Engineer: A methionine sits on a helix beside an exposed strand in our target, the dTTP/UTP pyrophosphatase from Eubacteriales, and a 63-residue minibinder covers both.

The target is: MTDFILASASPRRKELILNLPYSFRIETKETDEILDPDAMPEENVMAIARQKAAAVAQDNRDSLVVGCDTVVVYDSLILGKPKDAKDAGRMLRLLSGNTHRVYTGVSLILRSKKLSHSFFVCTEVSFKQLTEDEINRYVATEEPLDKAGAYGIQQYGSLFVEKIHGDYFNVVGLPINRLYTELQRTVRDYGLF

The starting binder is: RIRLDNPRRYRRRFPSDEDYDEFDLFLEFLAELGFSLSEVEAAYTVYQDDDGDWVVIIDVYER

Co-folded model of the target and the binder:
């Protein structure tokens, strides 16, 4: 019987993965999440997702391991987690009144079959124009400090999102509909249960 | 809008005696097909068959 592992400690991903009709357990290992500045965002998120899944799969050869990585991109700049409150404000001013992209890479690895399956999802997110007061208040909540692009769509950051084009759950951190489809195909194609 | 239920599937085999990075095989095959990641939604699969050769499958989804 194939065992399923989510290689992520993200509370948001852990919550979303529970919606799937497969029982996942959580296991993580440290990886060097190093972005290649010469590679496109799509390449980076899939490569890092694969690195995370591979690290866990190394000691779980008969388990299907799911790895993920999410980045926020505006004007060709990849925006990671802010370094501090000042950096969070900088990122929010950059995103204010603009449309940015959220990319999530997902990798499925089954080491015993030497199987690697990867994909990415891109969602466009448009912010309303933010005032300095709104930015300062939001940064003061500390909500942005552990989130790529200095915002989270589910809590106070929801007040900034004017519209999205694409998968909302991708912006949360896990493109659950696409993952469901890709898992069903992988399970069927390779006889996994 | 991406249609996830009927991708076009492309398949290529690479000899097992090559020291490939699986992701580089994907990018090479994608470029050979004339696609770029900025132009398509795609998923890829890499596995090793019974003969030890690497098989790369790319699924391209219509917009």
């Amino acid at each position: 019987m194939t065992d399923f592992i989510l290689a992520s400690a993200s509370p948001r991903r852990k919550e979303l993965i529970l919606n799937l009709p497969y029982s996942f357990r959580i296991e993580t290992k440290e990886t060097d999440e190093i972005l290649d500045p010469d590679a496109m965002p799509e390449e980076n998120v899939m490569a890092i997702a694969r690195q995370k899944a591979a690290a866990v799969a190394q000691d779980n050869r008969d388990s299907l391991v799911v790895g993920c990585d999410t980045v926020v991109v505006y004007d060709s700049l990849i925006l990671g987690k802010p370094k501090d409150a000042k950096d969070a404000g900088r990122m929010l001013r950059l995103l204010s009144g603009n449309t940015h992209r959220v990319y999530t890479g997902v990798s499925l690895i089954l080491r015993s079959k030497k199987l690697s399956h990867s994909f990415f999802v891109c969602t466009e997110v448009s912010f309303k124009q933010l005032t300095e007061d709104e930015i300062n208040r939001y940064v003061a909540t500390e909500e942005p400090l552990d989130k790529a692009g200095a915002y989270g769509i589910q809590q106070y950051g929801s007040l900034f999102v004017e519209k999205i084009h694409g998968d909302y759950f991708n912006v949360v951190g896990l493109p659950i509909n696409r993952l469901y489809t890709e898992l069903q195909r992988t399970v069927r194609d390779y006889g996994l249960f | 809008r991406i249609r996830l239920d009927n991708p076009r599937r492309y398949r290529r085999r690479f000899p097992s005696d090559e020291d490939y990075d699986e992701f580089d095989l994907f990018l090479e095959f994608l470029a050979e097909l004339g696609f770029s990641l900025s132009e398509v939604e795609a998923a890829y699969t890499v596995y090793q068959d019974d003969d030890g050769d690497w098989v790369v499958i790319i699924d391209v989804y219509e917009r």

Analyst: That methionine is target M46. Every structure and binding effect here is computed, not measured.

Engineer: Binder F23 rests against target E43 and M46, while binder D59 grazes target R185. With F to M at position 23 and D to S at position 59, how would it fare?

Analyst: Likely on par with the reference, our best design so far. M23 keeps both contacts and adds target A47, and S59 has no steady partner. Either hydrophobic side chain seems to suit this helix.

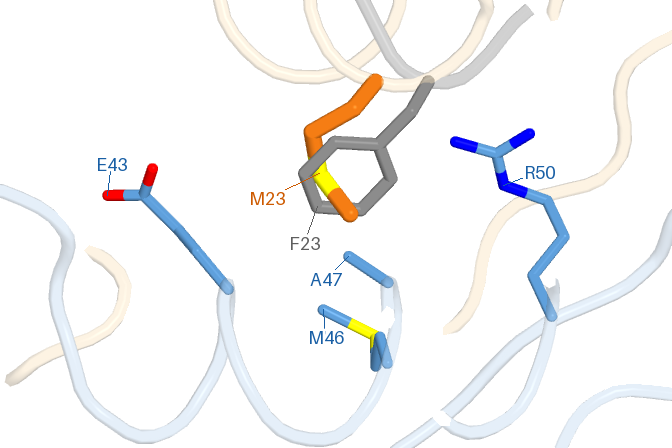
F to M at position 23, old side chain gray and new orange, with target E43, M46, A47 and R50 in blue. The close-ups each come from a single predicted structure, whose polar contacts are dashed; the text goes by what most predictions agree on, which may be fewer bonds.

Engineer: Binder R9 forms a salt bridge with target D189, and binder Q48 hydrogen-bonds to target K114. Do R to P at position 9 and Q to N at position 48 hurt?

Analyst: Yes, predicted binding suffers, and no reliable pose emerges. Proline cannot keep the salt bridge and may distort its strand, while asparagine may fall short of K114.

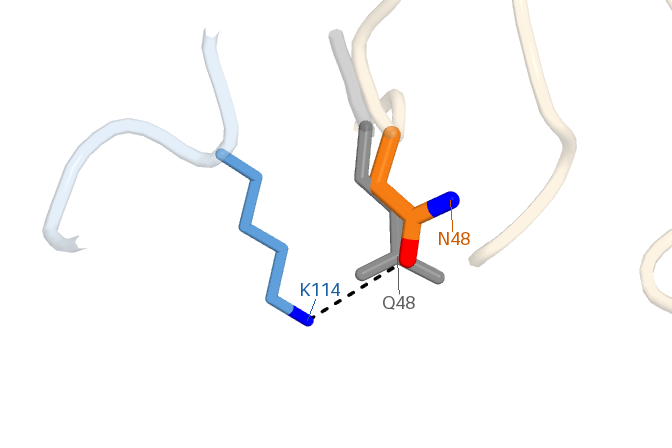
Q to N at position 48, with target K114.

Engineer: Binder E41 pairs with target R178, and binder A43 skims target H117 to F119. Good or bad: E to S at position 41 with A to R at position 43?

Analyst: Very bad, by prediction, with the binder's placement uncertain. Losing a salt bridge while adding positive charge near R178 could explain it.

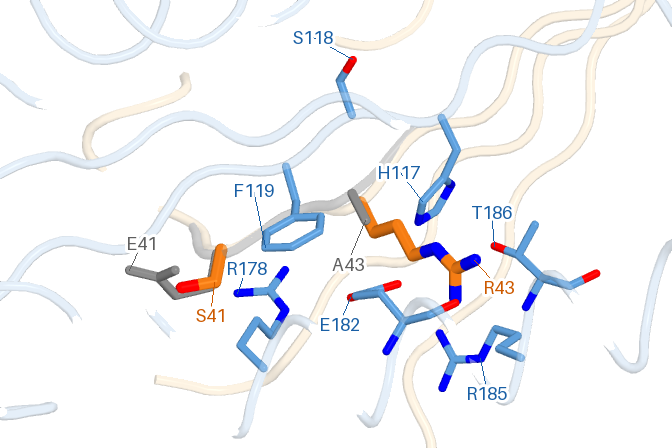
E to S at position 41 and A to R at position 43, overlaid on the reference pose, with target H117, F119 and R178.

Engineer: Binder E18 has no steady contact, and F23 meets target E43 and M46. How would E to D at position 18 with F to M at position 23 compare?

Analyst: Likely level with the reference. M23 again reaches target A47, and D18 stays unengaged. Binder D21 loses its salt bridge to target R50, so small gains and losses may cancel.

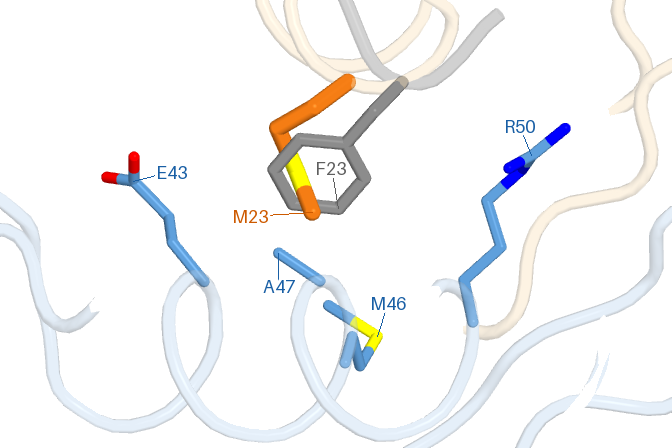
F to M at position 23, with target E43, M46, A47 and R50.

Engineer: Binder L4 lies against target R178 and T181, and binder L37 against target E42, E43 and M46. Do L to A at position 4 and L to S at position 37 cost anything?

Analyst: Yes, predicted binding drops sharply, leaving no trustworthy pose. Both mutations remove hydrophobic bulk, and either could be responsible.

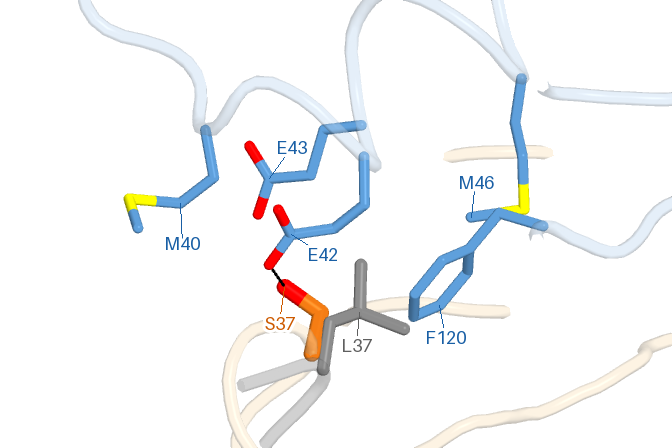
L to S at position 37, with target E42, E43, M46 and F120.

Engineer: Binder T45 hydrogen-bonds to target H117, and binder Y47 leans on target L115 and Y190. Good or bad: T to N at position 45 with Y to V at position 47?

Analyst: Very bad in the prediction. The pose is too uncertain to read, but asparagine favors strands less than threonine does, and valine covers less surface than tyrosine.

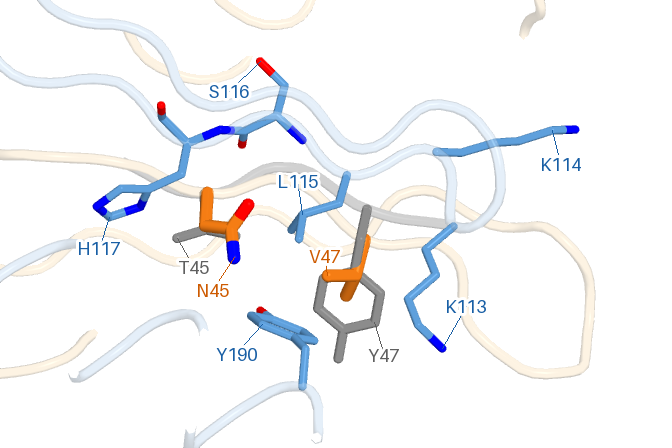
T to N at position 45 and Y to V at position 47, overlaid on the reference pose, with target L115, H117 and Y190.

Engineer: Binder F23 covers target E43 and M46, while A43 only brushes the target. How would F to R at position 23 with A to G at position 43 fare?

Analyst: Likely worse than the reference, with no dependable pose. Charge may be unwelcome against M46, and glycine may loosen the binder's strand.

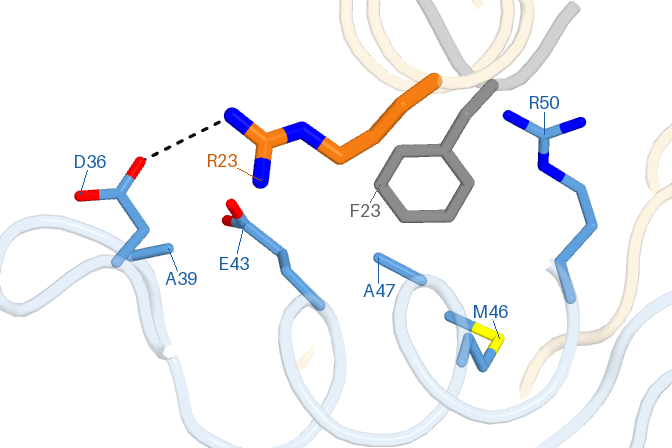
F to R at position 23, with target E43, M46 and R50.

Engineer: Binder Q48 bonds to target K114, and binder D59 lies near target R185. Do Q to D at position 48 and D to K at position 59 hurt?

Analyst: Yes, predicted binding suffers badly, and the binder isn't convincingly placed. Aspartate may be too short for K114, or the new lysine may repel R185.

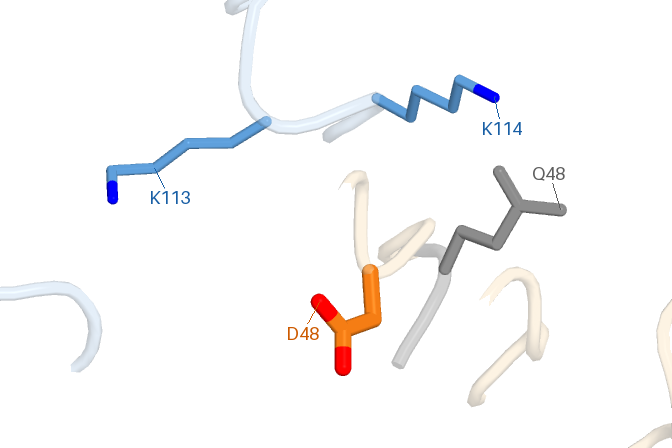
Q to D at position 48, overlaid on the reference pose, with target K113 and K114.

Engineer: Binder F23 touches target E43 and M46, and binder A42 has a backbone hydrogen bond to target R178. Good or bad: F to M at position 23 with A to V at position 42?

Analyst: Very good, by prediction, so this variant becomes the reference. M23 adds target A47, and V42 keeps the backbone bond while reaching target F120. Since M23 appeared in two neutral variants, the hydrophobic, strand-favoring valine probably matters, though it isn't tested alone.

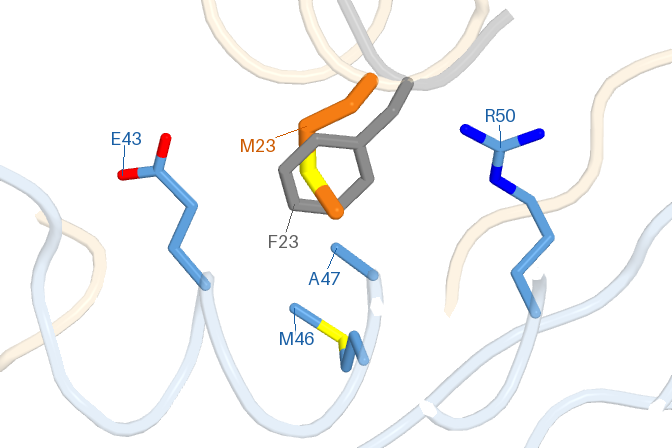
F to M at position 23, with target E43, M46, A47 and R50.

Engineer: Binder L37 now sits against target E42, E43 and F120, and binder V40 grazes F120. How would L to P at position 37 with V to A at position 40 fare?

Analyst: Likely far worse than the reference. A40 still grazes target F120, but binder P37 and V42 no longer pack against it, suggesting that covering this ring matters.

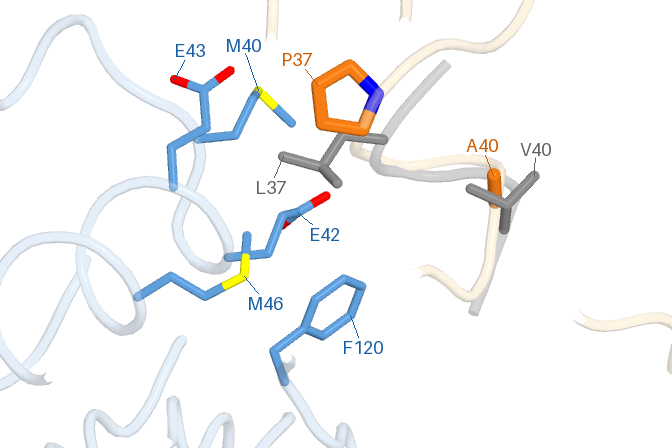
L to P at position 37 and V to A at position 40, with target E42, E43 and F120.

Engineer: Binder E41 still pairs with target R178, and binder A43 makes only glancing contacts. Do E to Q at position 41 and A to I at position 43 do harm?

Analyst: Yes, predicted binding falls steeply. Q41 engages target F120, and I43 presses on target H117, F119 and R178. But R178 loses both the salt bridge and its bond to binder V42, which the added packing apparently cannot replace.

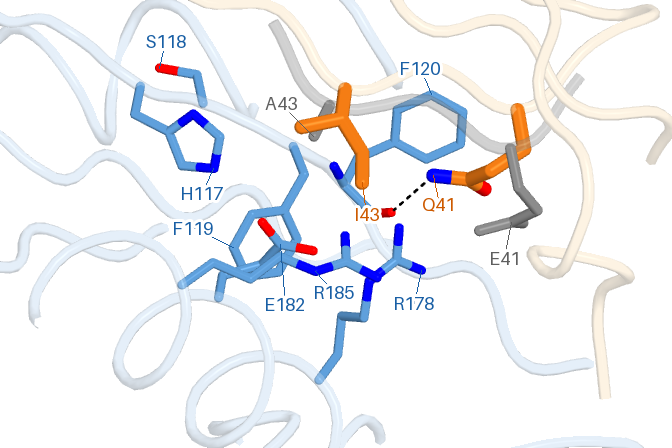
E to Q at position 41 and A to I at position 43, with target H117, F119, F120 and R178.

Engineer: Binder Y47 rests on target L115, and binder D59 skims target H117. Good or bad: Y to W at position 47 with D to R at position 59?

Analyst: Neither, as predicted, so the reference stays. W47 makes only faint contacts. R59 forms a salt bridge with target D189 as binder R9 loses its own, perhaps an even trade.

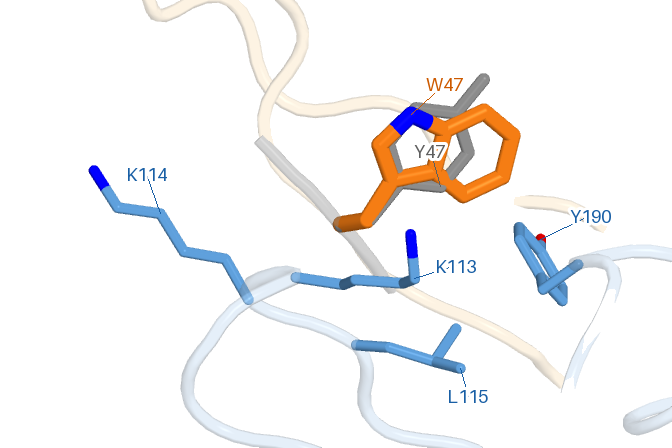
Y to W at position 47, with target K113, K114, L115 and Y190.

Engineer: Binder L37 covers target E42, E43 and F120, and binder V46 pairs backbones with target S116. How would L to K at position 37 with V to T at position 46 compare?

Analyst: Likely far worse. T46 keeps the pairing, but K37 merely brushes target M40 and E42. Lost hydrophobic packing is a plausible cause, although binder E22 also loses its hydrogen bond to target S116.

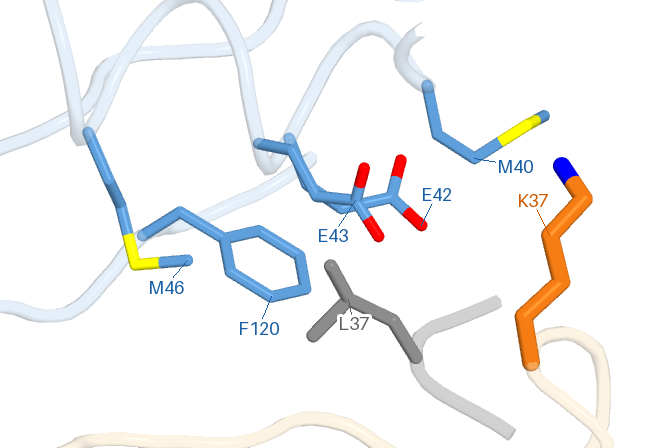
L to K at position 37, with target M40, E42 and F120.

Engineer: Binder D21 pairs with target R50, and binder M23 nestles among target E43, M46 and A47. Do D to F at position 21 and M to Y at position 23 hurt?

Analyst: Yes, modelled binding suffers greatly. F21 finds no steady partner, and Y23 retains only E43. The missing salt bridge and reduced packing may both contribute.

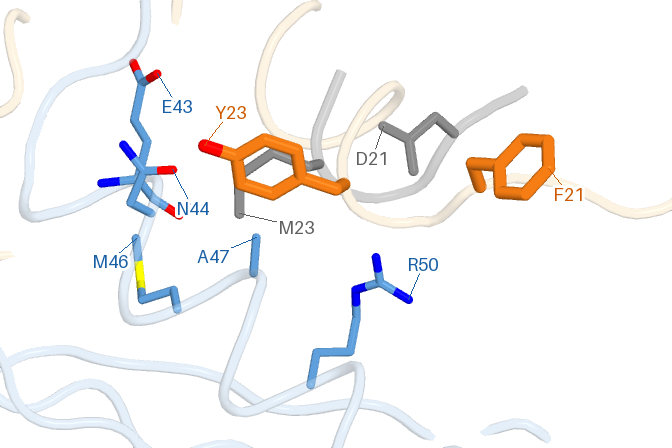
D to F at position 21 and M to Y at position 23, with target E43, M46, A47 and R50.

Engineer: Binder M23 holds that same helix patch, and binder V42 meets target F120 and R178. Good or bad: M to L at position 23 with V to E at position 42?

Analyst: Very bad, by prediction, with no credible pose. Glutamate probably sits poorly against F120, and branched leucine may fit less easily than methionine.

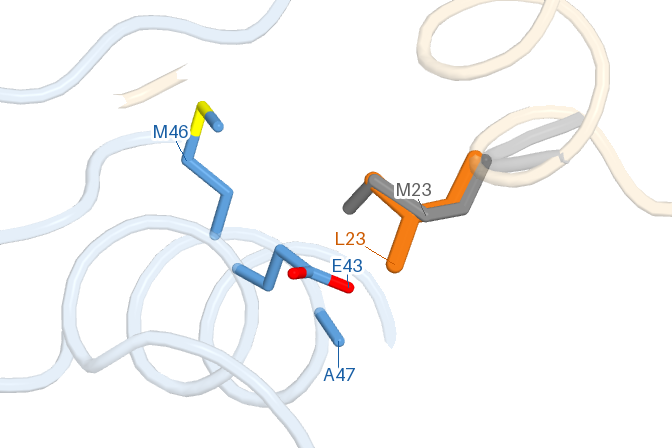
M to L at position 23, with target E43, M46 and A47.

Engineer: Binder Y47 touches target L115, and binder Q48 lies along target K114. How would Y to V at position 47 with Q to E at position 48 fare?

Analyst: Likely better, and it becomes the reference. V47 keeps L115, while E48 adds a salt bridge and a backbone hydrogen bond with K114, plausibly securing the strand's end. Neither mutation is isolated, but the earlier loss with V47 may owe more to its partner, N45.

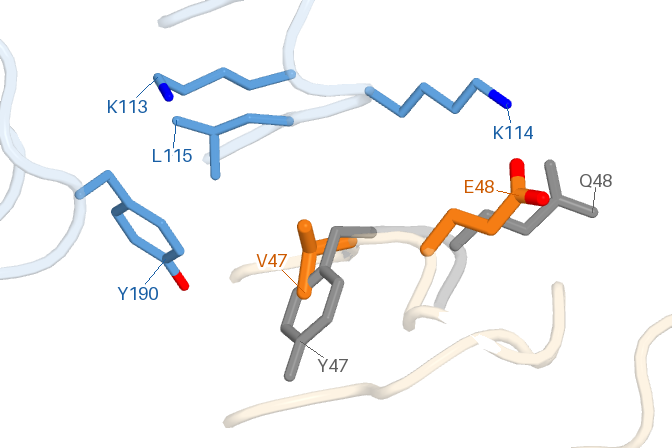
Y to V at position 47 and Q to E at position 48, with target K114, L115 and Y190.

Engineer: Which design comes out best overall?

Analyst: That one, carrying M23, V42, V47 and E48. It is predicted to bind far better than the start, with a confidently modelled interface.

Its sequence is: RIRLDNPRRYRRRFPSDEDYDEMDLFLEFLAELGFSLSEVEVAYTVVEDDDGDWVVIIDVYER

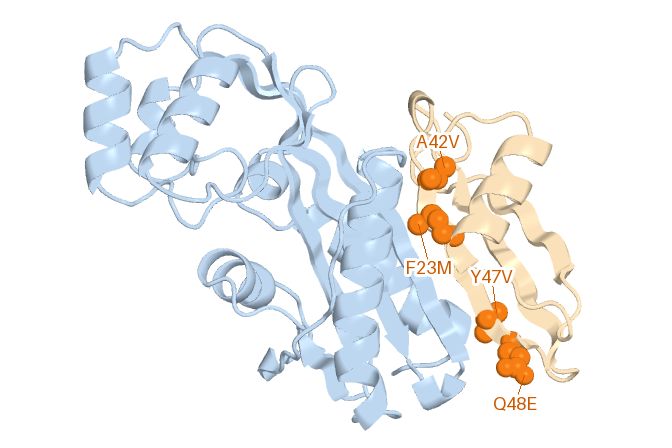
The final complex, target pale blue and binder pale orange, with side chains that differ from the start as orange spheres.

Engineer: What does this target want from a binder?

Analyst: The predictions favor a strand whose positions 44, 46 and 48 pair backbones with target S118, S116 and K114, with binder T45 bonding to target H117. Glutamates at binder positions 41 and 48 flank it, meeting target R178 and K114, and valine suffices at 47.

They also favor hydrophobic side chains: methionine at 23 against target M46 and A47, leucine at 37 against target F120, and valine at 42, though its own F120 contact doesn't persist in the final model.

Because mutations come in pairs, the warnings are tentative. The predictions disfavor charge at binder positions 23 and 42, polar residues or proline at 37, shorter side chains at 48, and bulk at 43 combined with losing the acid at 41.